# Mutating an antibody Fv against a UspA domain-containing protein

Target, a UspA domain-containing protein from Ridgeia piscesae: MTELHTSVVLLSVDSSQQSHYAVDYYLHNLHRPGNTIVISHCVELPENVHRRDALMSPAILLEAWREEENESKVLESKIVSLLLENGIPLSDISTRIERGLKPGRVIVDVIDDVRAELVIMGSRGLGTLRRTILGSVSDYVLHHSNVPVLVVHRPTK

Starting Fv, numbered sequentially along each chain: VH: EVQLVESGGGLVQPDGSLRLSCAVSGYKISNILWWNWIRQAPGKGLEWVASVNLFGVPAYNPSVKGRITISRDDSKNTFYLQMNSLRAEDTAVYYCARFDLDENGEYYYVWGQGTLVTVSS VL: DIQLTQSPSSLSASVGDRVTITCRASQSLIYSGRNYLNWYQQKPGKAPKLLIYAASTLQSGVPSRFSGSGSGTDFTLTISSLQPEDFATYYCQQFYVYPLTFGQGTKVEIK

Here is the predicted structure of the unmutated complex.
Amino acid sequence: MTELHTSVVLLSVDSSQQSHYAVDYYLHNLHRPGNTIVISHCVELPENVHRRDALMSPAILLEAWREEENESKVLESKIVSLLLENGIPLSDISTRIERGLKPGRVIVDVIDDVRAELVIMGSRGLGTLRRTILGSVSDYVLHHSNVPVLVVHRPTK
Amino acid sequence: EVQLVESGGGLVQPDGSLRLSCAVSGYKISNILWWNWIRQAPGKGLEWVASVNLFGVPAYNPSVKGRITISRDDSKNTFYLQMNSLRAEDTAVYYCARFDLDENGEYYYVWGQGTLVTVSS
Amino acid sequence: DIQLTQSPSSLSASVGDRVTITCRASQSLIYSGRNYLNWYQQKPGKAPKLLIYAASTLQSGVPSRFSGSGSGTDFTLTISSLQPEDFATYYCQQFYVYPLTFGQGTKVEIK
Repeated sequence: MTELHTSVVLLSVDSSQQSHYAVDYYLHNLHRPGNTIVISHCVELPENVHRRDALMSPAILLEAWREEENESKVLESKIVSLLLENGIPLSDISTRIERGLKPGRVIVDVIDDVRAELVIMGSRGLGTLRRTILGSVSDYVLHHSNVPVLVVHRPTK
Repeated sequence: EVQLVESGGGLVQPDGSLRLSCAVSGYKISNILWWNWIRQAPGKGLEWVASVNLFGVPAYNPSVKGRITISRDDSKNTFYLQMNSLRAEDTAVYYCARFDLDENGEYYYVWGQGTLVTVSS
Repeated sequence: DIQLTQSPSSLSASVGDRVTITCRASQSLIYSGRNYLNWYQQKPGKAPKLLIYAASTLQSGVPSRFSGSGSGTDFTLTISSLQPEDFATYYCQQFYVYPLTFGQGTKVEIK
């Protein structure tokens, strides 16, 4: 009997509490042994830096990207450690740190590239105003993904 | 392994047009931070021609602005340099070069082999 | 526009000699504590090779006989003990602001 590959799951992450909650939700409620996990993160510049400064100076662009990539490596390390602590073998974990102006488009491109079968993400990210229920990134992914997307809402009291 | 292969060079008449291509393999150009075209006239030094960043924002050497357009096509993983109204002084070897940061945040460059453009007099 | 002036334009030296090449910028190249100046080596018929970035940081795989120093507007490339393979033309380049500019080059010939 041929053993089937179970699922390729894309975890779309940032440093927000909503993202951490979504990862925790997946681990405790959805994860099955044999799933392959792709940790996806989009590196983006602060809005005011990449527009004005990219036109003026390559040095400014490079230093801003250097800082954001360093922070992304810290985030990646933390999420990988969390998955390992929850019994997921390193052989089932991969990472995709991508650059982009439009995080939703980046995530959709990664979904296609890694042939993900399920996407897990938080309802809001770091840049989302607290008064919105669904961030622009998760909204974009929901509308443009060809695979199931689970948007995890962090419960309120 | 990342490779850059320029093509599209050759002999062209004054006031003619030519499109150079830089095909990238082993890496997605959507992830490249900063893309450059640099040229070198025979026996002369290096001259920056144009750049495009990951936002698609170009910058041009004033000496070529209005005659040259840099662009990218992510679906073909290729950068382009459209050159119009060519002059004798545009005769040069044209290099494409990626400038990027590695996984440790250190700088590195990858250059293509160059393609010769000759504008006949 | 930032002009870069290299000195000398050419030189002849023997194997084992210490060689220095200078690059002077018309404006400071410092941003956020880093100097945005590169040094390249180019051999005939080849693409340029990055030797030094940020004025003084040696690119991986480049021999330790190469070093860069200086800050602001005045920069130096040093080859501590010239080797036969160091016959080439050397360029400084600023990438602080557009338009990007190169020095005119320094041709190093082995006696």

The structures and binding effects described here, however plausible, were computed rather than measured.

## Design 1

With heavy-chain Y107→F and light-chain Y98→N and L100→F introduced, the predicted affinity of the binder for the target fell. The new phenylalanines packed against target L62 and P58, respectively, which their predecessors had only grazed. However, light-chain Y98 had rested on target L55 and P58, and the smaller, polar asparagine scarcely reached P58. Losing that nonpolar cover may have outweighed the gains. The starting Fv remained the baseline.

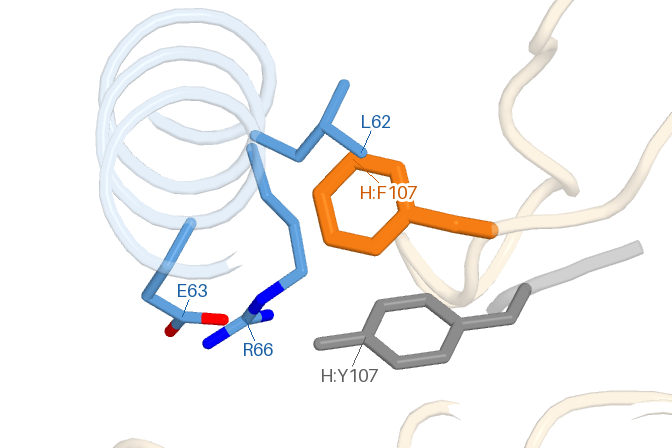
Heavy-chain Y107→F with target L62, E63 and R66; the old side chain is gray, the new one orange and the target's residues blue. Here and below, any dashes link polar atoms that lie close in one sampled model; only those that persist from model to model count as bonds in the text.

## Design 2

The predicted effect of heavy-chain G105→L on binding was favorable. Glycine, in CDR-H3, had offered only a backbone hydrogen bond to target R66. Leucine instead lay along the target helix, against R66, E69 and N70. These residues have polar tips, but their carbon stems can support a hydrophobic side chain, which probably explains the gain. Heavy-chain N31, I32 and W34 also picked up packing. This design became the baseline.

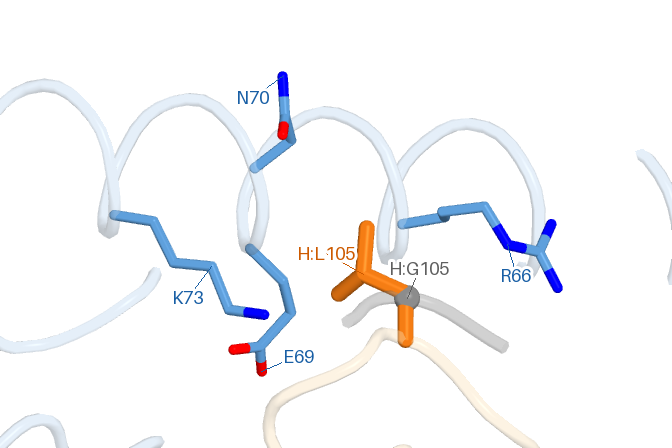
Heavy-chain G105→L with target R66, E69, N70 and K73.

## Design 3

Heavy-chain I32→V, D100→G and L101→W together likely disfavored complex formation. Valine lost the packing of isoleucine on target L101, and glycine gave up the faint contact of aspartate with target W65 and R99. Tryptophan, despite its size, retained target W65 and R66 but lost E69. A salt bridge from heavy-chain K28 to target D109 also disappeared. With losses so scattered, no single mutation could be blamed, and the baseline was kept.

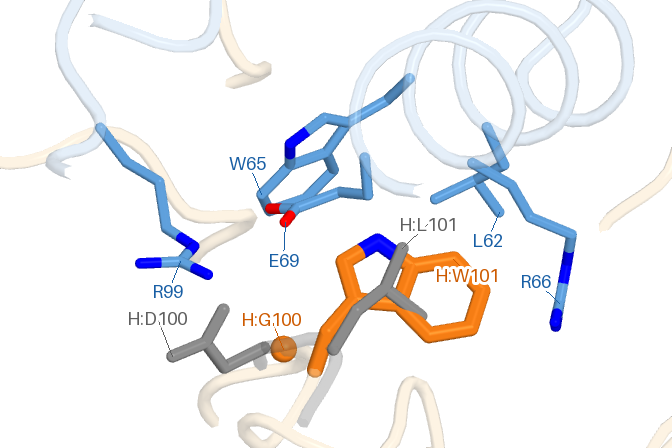
Heavy-chain L101→W and D100→G with target L62, W65, R66, E69 and R99.

## Design 4

With heavy-chain N31→V and light-chain Y36→I and Y96→I introduced, predicted affinity held roughly steady. Valine traded a hydrogen bond to target E98 for one from its backbone to R99. Light-chain I36 kept target A59 but lost L62 and E63, while I96 kept a backbone hydrogen bond to target S57 but lost A59. New packing by heavy-chain L33, L54 and F55 may have compensated. None of the mutations was carried forward.

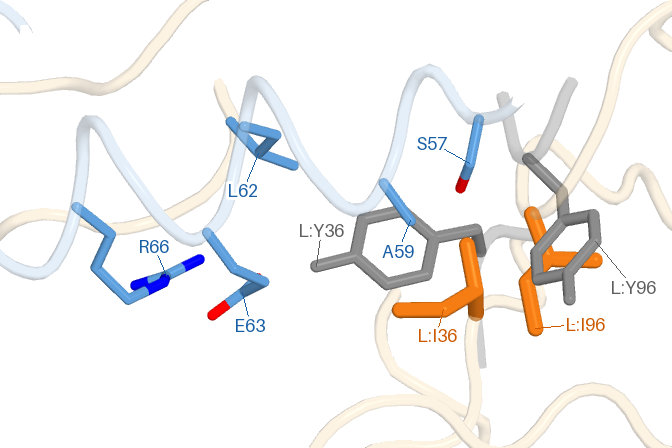
Light-chain Y96→I and Y36→I with target S57, A59, L62, E63 and R66.

## Design 5

The predicted effect of heavy-chain D100→N with light-chain Y31→V and Y96→W on binding was strongly detrimental. The complex could not be modelled reliably, so the new contacts were unknown. In the baseline, light-chain Y31 had covered target A59, I60 and E63, Y96 had made backbone hydrogen bonds to target S57 and A59, and heavy-chain D100 had lain near target R99. Disturbing both tyrosines while removing a charge may have been too much. The baseline stood.

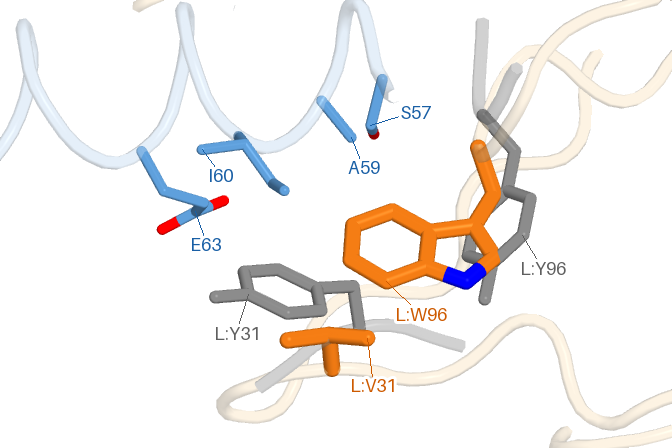
Light-chain Y96→W and Y31→V with target S57, A59, I60 and E63.

## Design 6

Heavy-chain N31→Q with light-chain Y36→F and V97→D likely favored complex formation. Glutamine, one methylene longer than asparagine, kept the hydrogen bond to target E98 and packed along this strand. Its backbone now bonded to target R99, and its side chain to the backbone of that residue. Phenylalanine lost the tyrosine's hydrogen bond to target E63 but still covered A59 and E63, while aspartate settled against target S57. The strand contacts were a plausible, though untested, source of the gain. All three mutations entered the baseline.

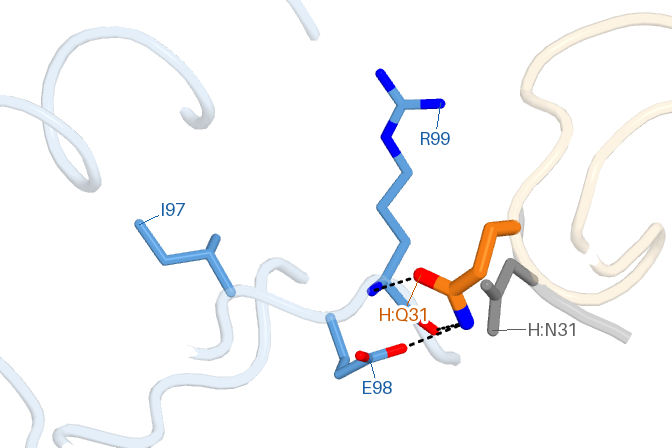
Heavy-chain N31→Q with target I97, E98 and R99, the old binder superimposed on the new pose.

## Design 7

With heavy-chain Q31→W, W34→Y and P58→W introduced, predicted affinity fell. Tryptophan at position 31 packed on target E98 and V110 but made none of the glutamine's hydrogen bonds, suggesting that bulk was a poor substitute for an amide beside this strand. Tyrosine at position 34 shifted from target P58 and L62 to L61. Heavy-chain position 58 made no lasting contact before or after. The baseline was unchanged.

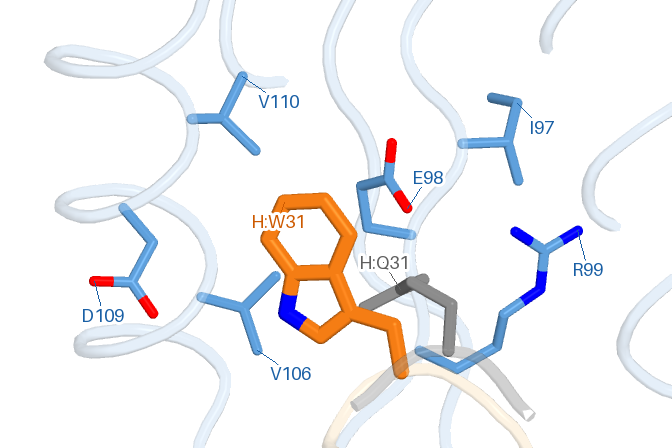
Heavy-chain Q31→W with target I97, E98, R99, V106, D109 and V110.

## Design 8

The predicted effect of heavy-chain L54→D and Y107→F with light-chain Y96→D on binding was detrimental. Heavy-chain L54 had packed on target W65, a nonpolar surface poorly suited to a carboxylate, and aspartate lost that contact. Phenylalanine still covered target L62 and R66 but lacked the hydroxyl that had bonded to E63. Light-chain D96 retained only the backbone hydrogen bond to target A59. Any of these losses could have contributed, and the baseline was retained.

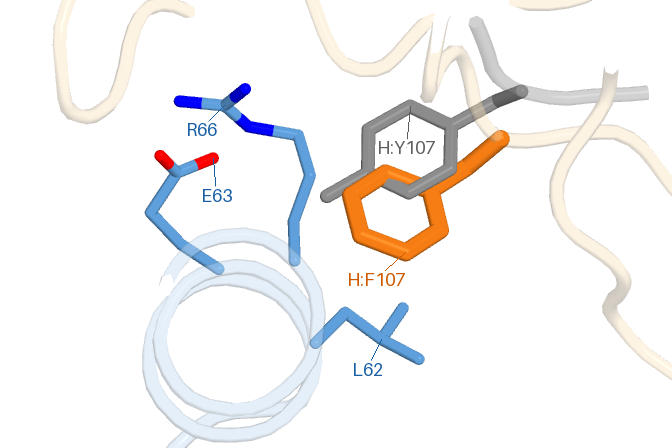
Heavy-chain Y107→F with target L62, E63 and R66.

## Design 9

Heavy-chain F55→Y and Y107→T with light-chain D97→N likely favored complex formation. Tyrosine at position 55 kept target L45 and L101 and exchanged H50 for L55 and L61, placing its ring among leucines. Threonine withdrew from the target, giving up L62, R66 and E63, and asparagine only brushed target M56, S57 and P58. Heavy-chain L101 and light-chain F36 took up contact with target L62, perhaps offsetting the lost ring. The contacts explained the gain only partly. This design became the baseline.

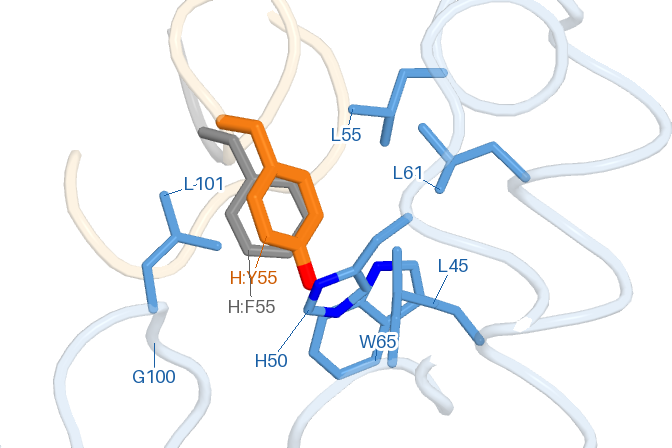
Heavy-chain F55→Y with target L45, H50, L55, L61, W65, G100 and L101.

## Design 10

With heavy-chain A59→L, L101→K and L105→I introduced, predicted affinity fell sharply. Lysine left target L62 and R66 for E69 and R99. Isoleucine lost everything that leucine had held along the target helix at R66, E69, N70 and K73, and the new L59 found no stable partner. A charge at position 101, or branching next to the backbone at 105, may have displaced CDR-H3 from the helix. The baseline kept both of its CDR-H3 leucines.

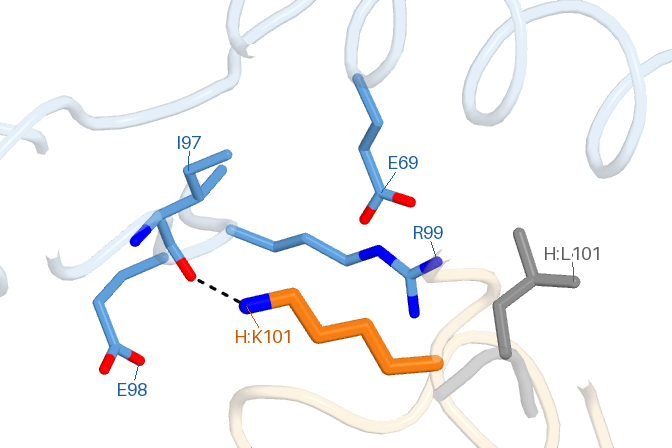
Heavy-chain L101→K with target E69, I97, E98 and R99, the old binder superimposed on the new pose.

## Design 11

The predicted effect of heavy-chain Y27→H and Q31→N with light-chain Y96→S on binding was detrimental. Histidine lost a marginal contact with target R99. Asparagine kept its backbone hydrogen bond to R99, but no longer packed on the strand or bonded to its backbone, consistent with a need for glutamine's reach. Serine exchanged a backbone hydrogen bond to target A59 for one to S57. The baseline stayed in place.

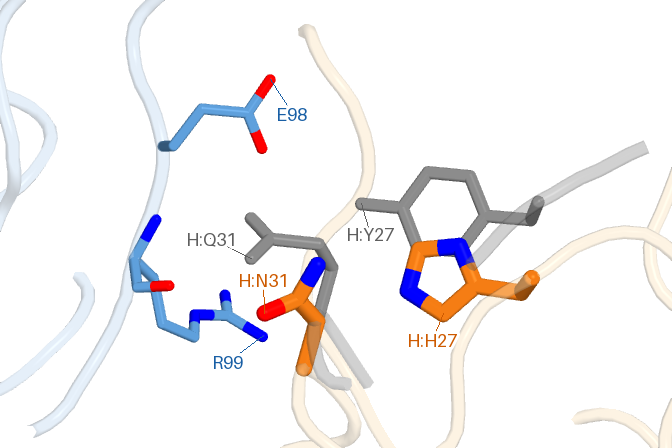
Heavy-chain Q31→N and Y27→H with target E98 and R99.

## Design 12

Heavy-chain W34→L, L54→I and T107→F together likely favored complex formation. Phenylalanine packed on target L62 and R66, where threonine had made no steady contact. Its presence in the poorer designs 1 and 8 was different, since there it replaced tyrosine alongside other mutations. Isoleucine preserved packing on target W65 and R99, while leucine kept target P58 but released L61 and L62. Restoring a ring against the helix was a plausible contributor. All three mutations joined the baseline.

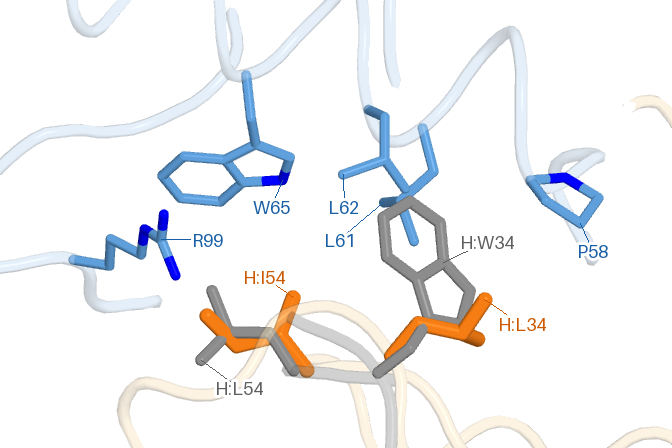
Heavy-chain W34→L and L54→I with target P58, L61, L62, W65 and R99.

## Design 13

With heavy-chain I54→V introduced, predicted affinity fell. Isoleucine, in CDR-H2, had touched both target W65 on the helix and R99 on the strand. Valine, shorter by one carbon, reached only W65. Because this was the sole mutation, it suggested that the position needed enough length to span the two, as well as nonpolar character. The baseline retained I54.

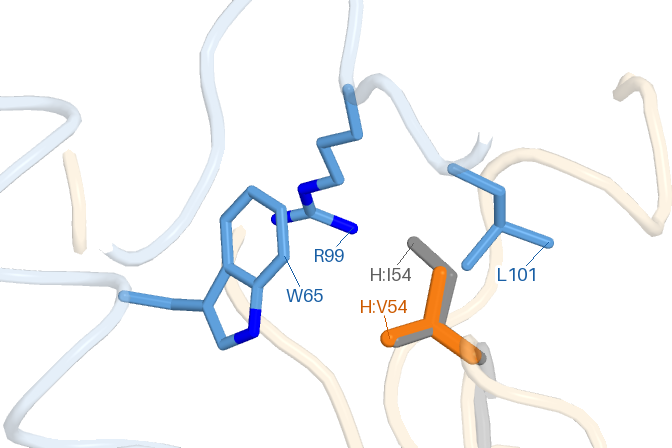
Heavy-chain I54→V with target W65, R99 and L101.

## Design 14

The predicted effect of heavy-chain L33→T on binding was strongly detrimental. Leucine, in CDR-H1, had also bridged target W65 and R99, whereas the shorter, more polar threonine kept only W65. Nearby, heavy-chain Q31 lost its hydrogen bonds to target R99, bonding to E98 instead, and heavy-chain L34 left target P58. L33 therefore appeared to position the surrounding loop, and it remained in the baseline.

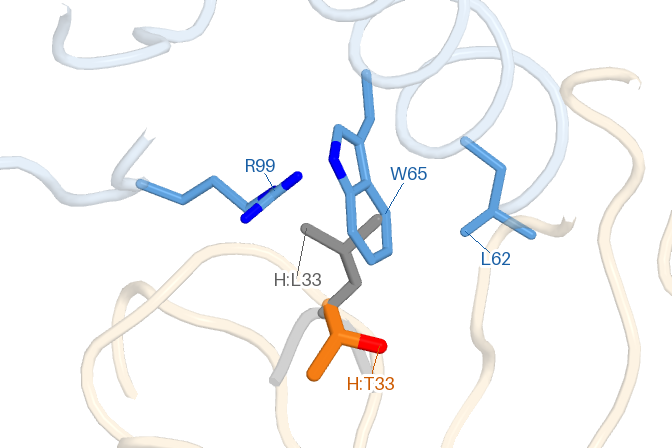
Heavy-chain L33→T with target L62, W65 and R99.

## Design 15

Light-chain L100→I likely left complex formation about the same. Isoleucine packed on target P58, which leucine had only skimmed, and light-chain F95 gained contact with target L62. These additions brought no clear predicted benefit, suggesting that either aliphatic side chain served at this spot in CDR-L3. The baseline was kept.

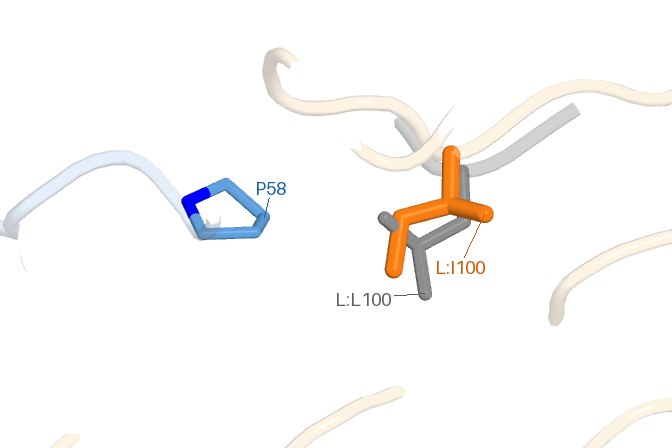
Light-chain L100→I with target P58.

## The final design and the target's preferences

Design 12 was the best overall, with a confidently modelled interface and far better predicted binding than the starting Fv. It carried heavy-chain N31→Q, W34→L, L54→I, F55→Y, G105→L and Y107→F, and light-chain Y36→F and V97→N.

Final sequence: VH: EVQLVESGGGLVQPDGSLRLSCAVSGYKISQILLWNWIRQAPGKGLEWVASVNIYGVPAYNPSVKGRITISRDDSKNTFYLQMNSLRAEDTAVYYCARFDLDENLEFYYVWGQGTLVTVSS VL: DIQLTQSPSSLSASVGDRVTITCRASQSLIYSGRNFLNWYQQKPGKAPKLLIYAASTLQSGVPSRFSGSGSGTDFTLTISSLQPEDFATYYCQQFYNYPLTFGQGTKVEIK

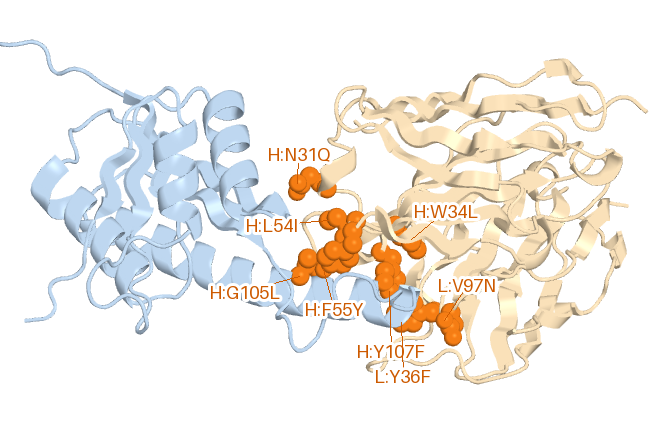
The final complex, with the target pale blue, the binder pale orange and side chains that differ from the start as orange spheres.

The predictions favored nonpolar side chains along the target helix from P58 to K73, and between W65 and R99 of the nearby strand. Single mutations gave the firmest evidence: heavy-chain L33 and I54 spanned target W65 and R99, and heavy-chain L105 lay on the stems of the helix's polar residues.

Evidence from combined mutations favored heavy-chain glutamine at 31 for hydrogen bonding to the strand, tyrosine at 55 near target H50, W65 and L101, and leucine at 101 against target L62, W65 and R66. Heavy-chain F107 added cover there, although a ring was not indispensable. Light-chain aromatics at 31, 36, 95, 96 and 98 lined the start of the helix and the preceding loop. Salt bridges joined heavy-chain K28 and D100 to target D113 and R99, and light-chain R34 to target E63.

Above all, the predictions favored not shortening heavy-chain positions 33 and 54. Less certainly, they argued against charge at heavy-chain 54 or 101, tryptophan at heavy-chain 31 or 101, isoleucine at heavy-chain 105, and small polar replacements for light-chain Y96 and Y98.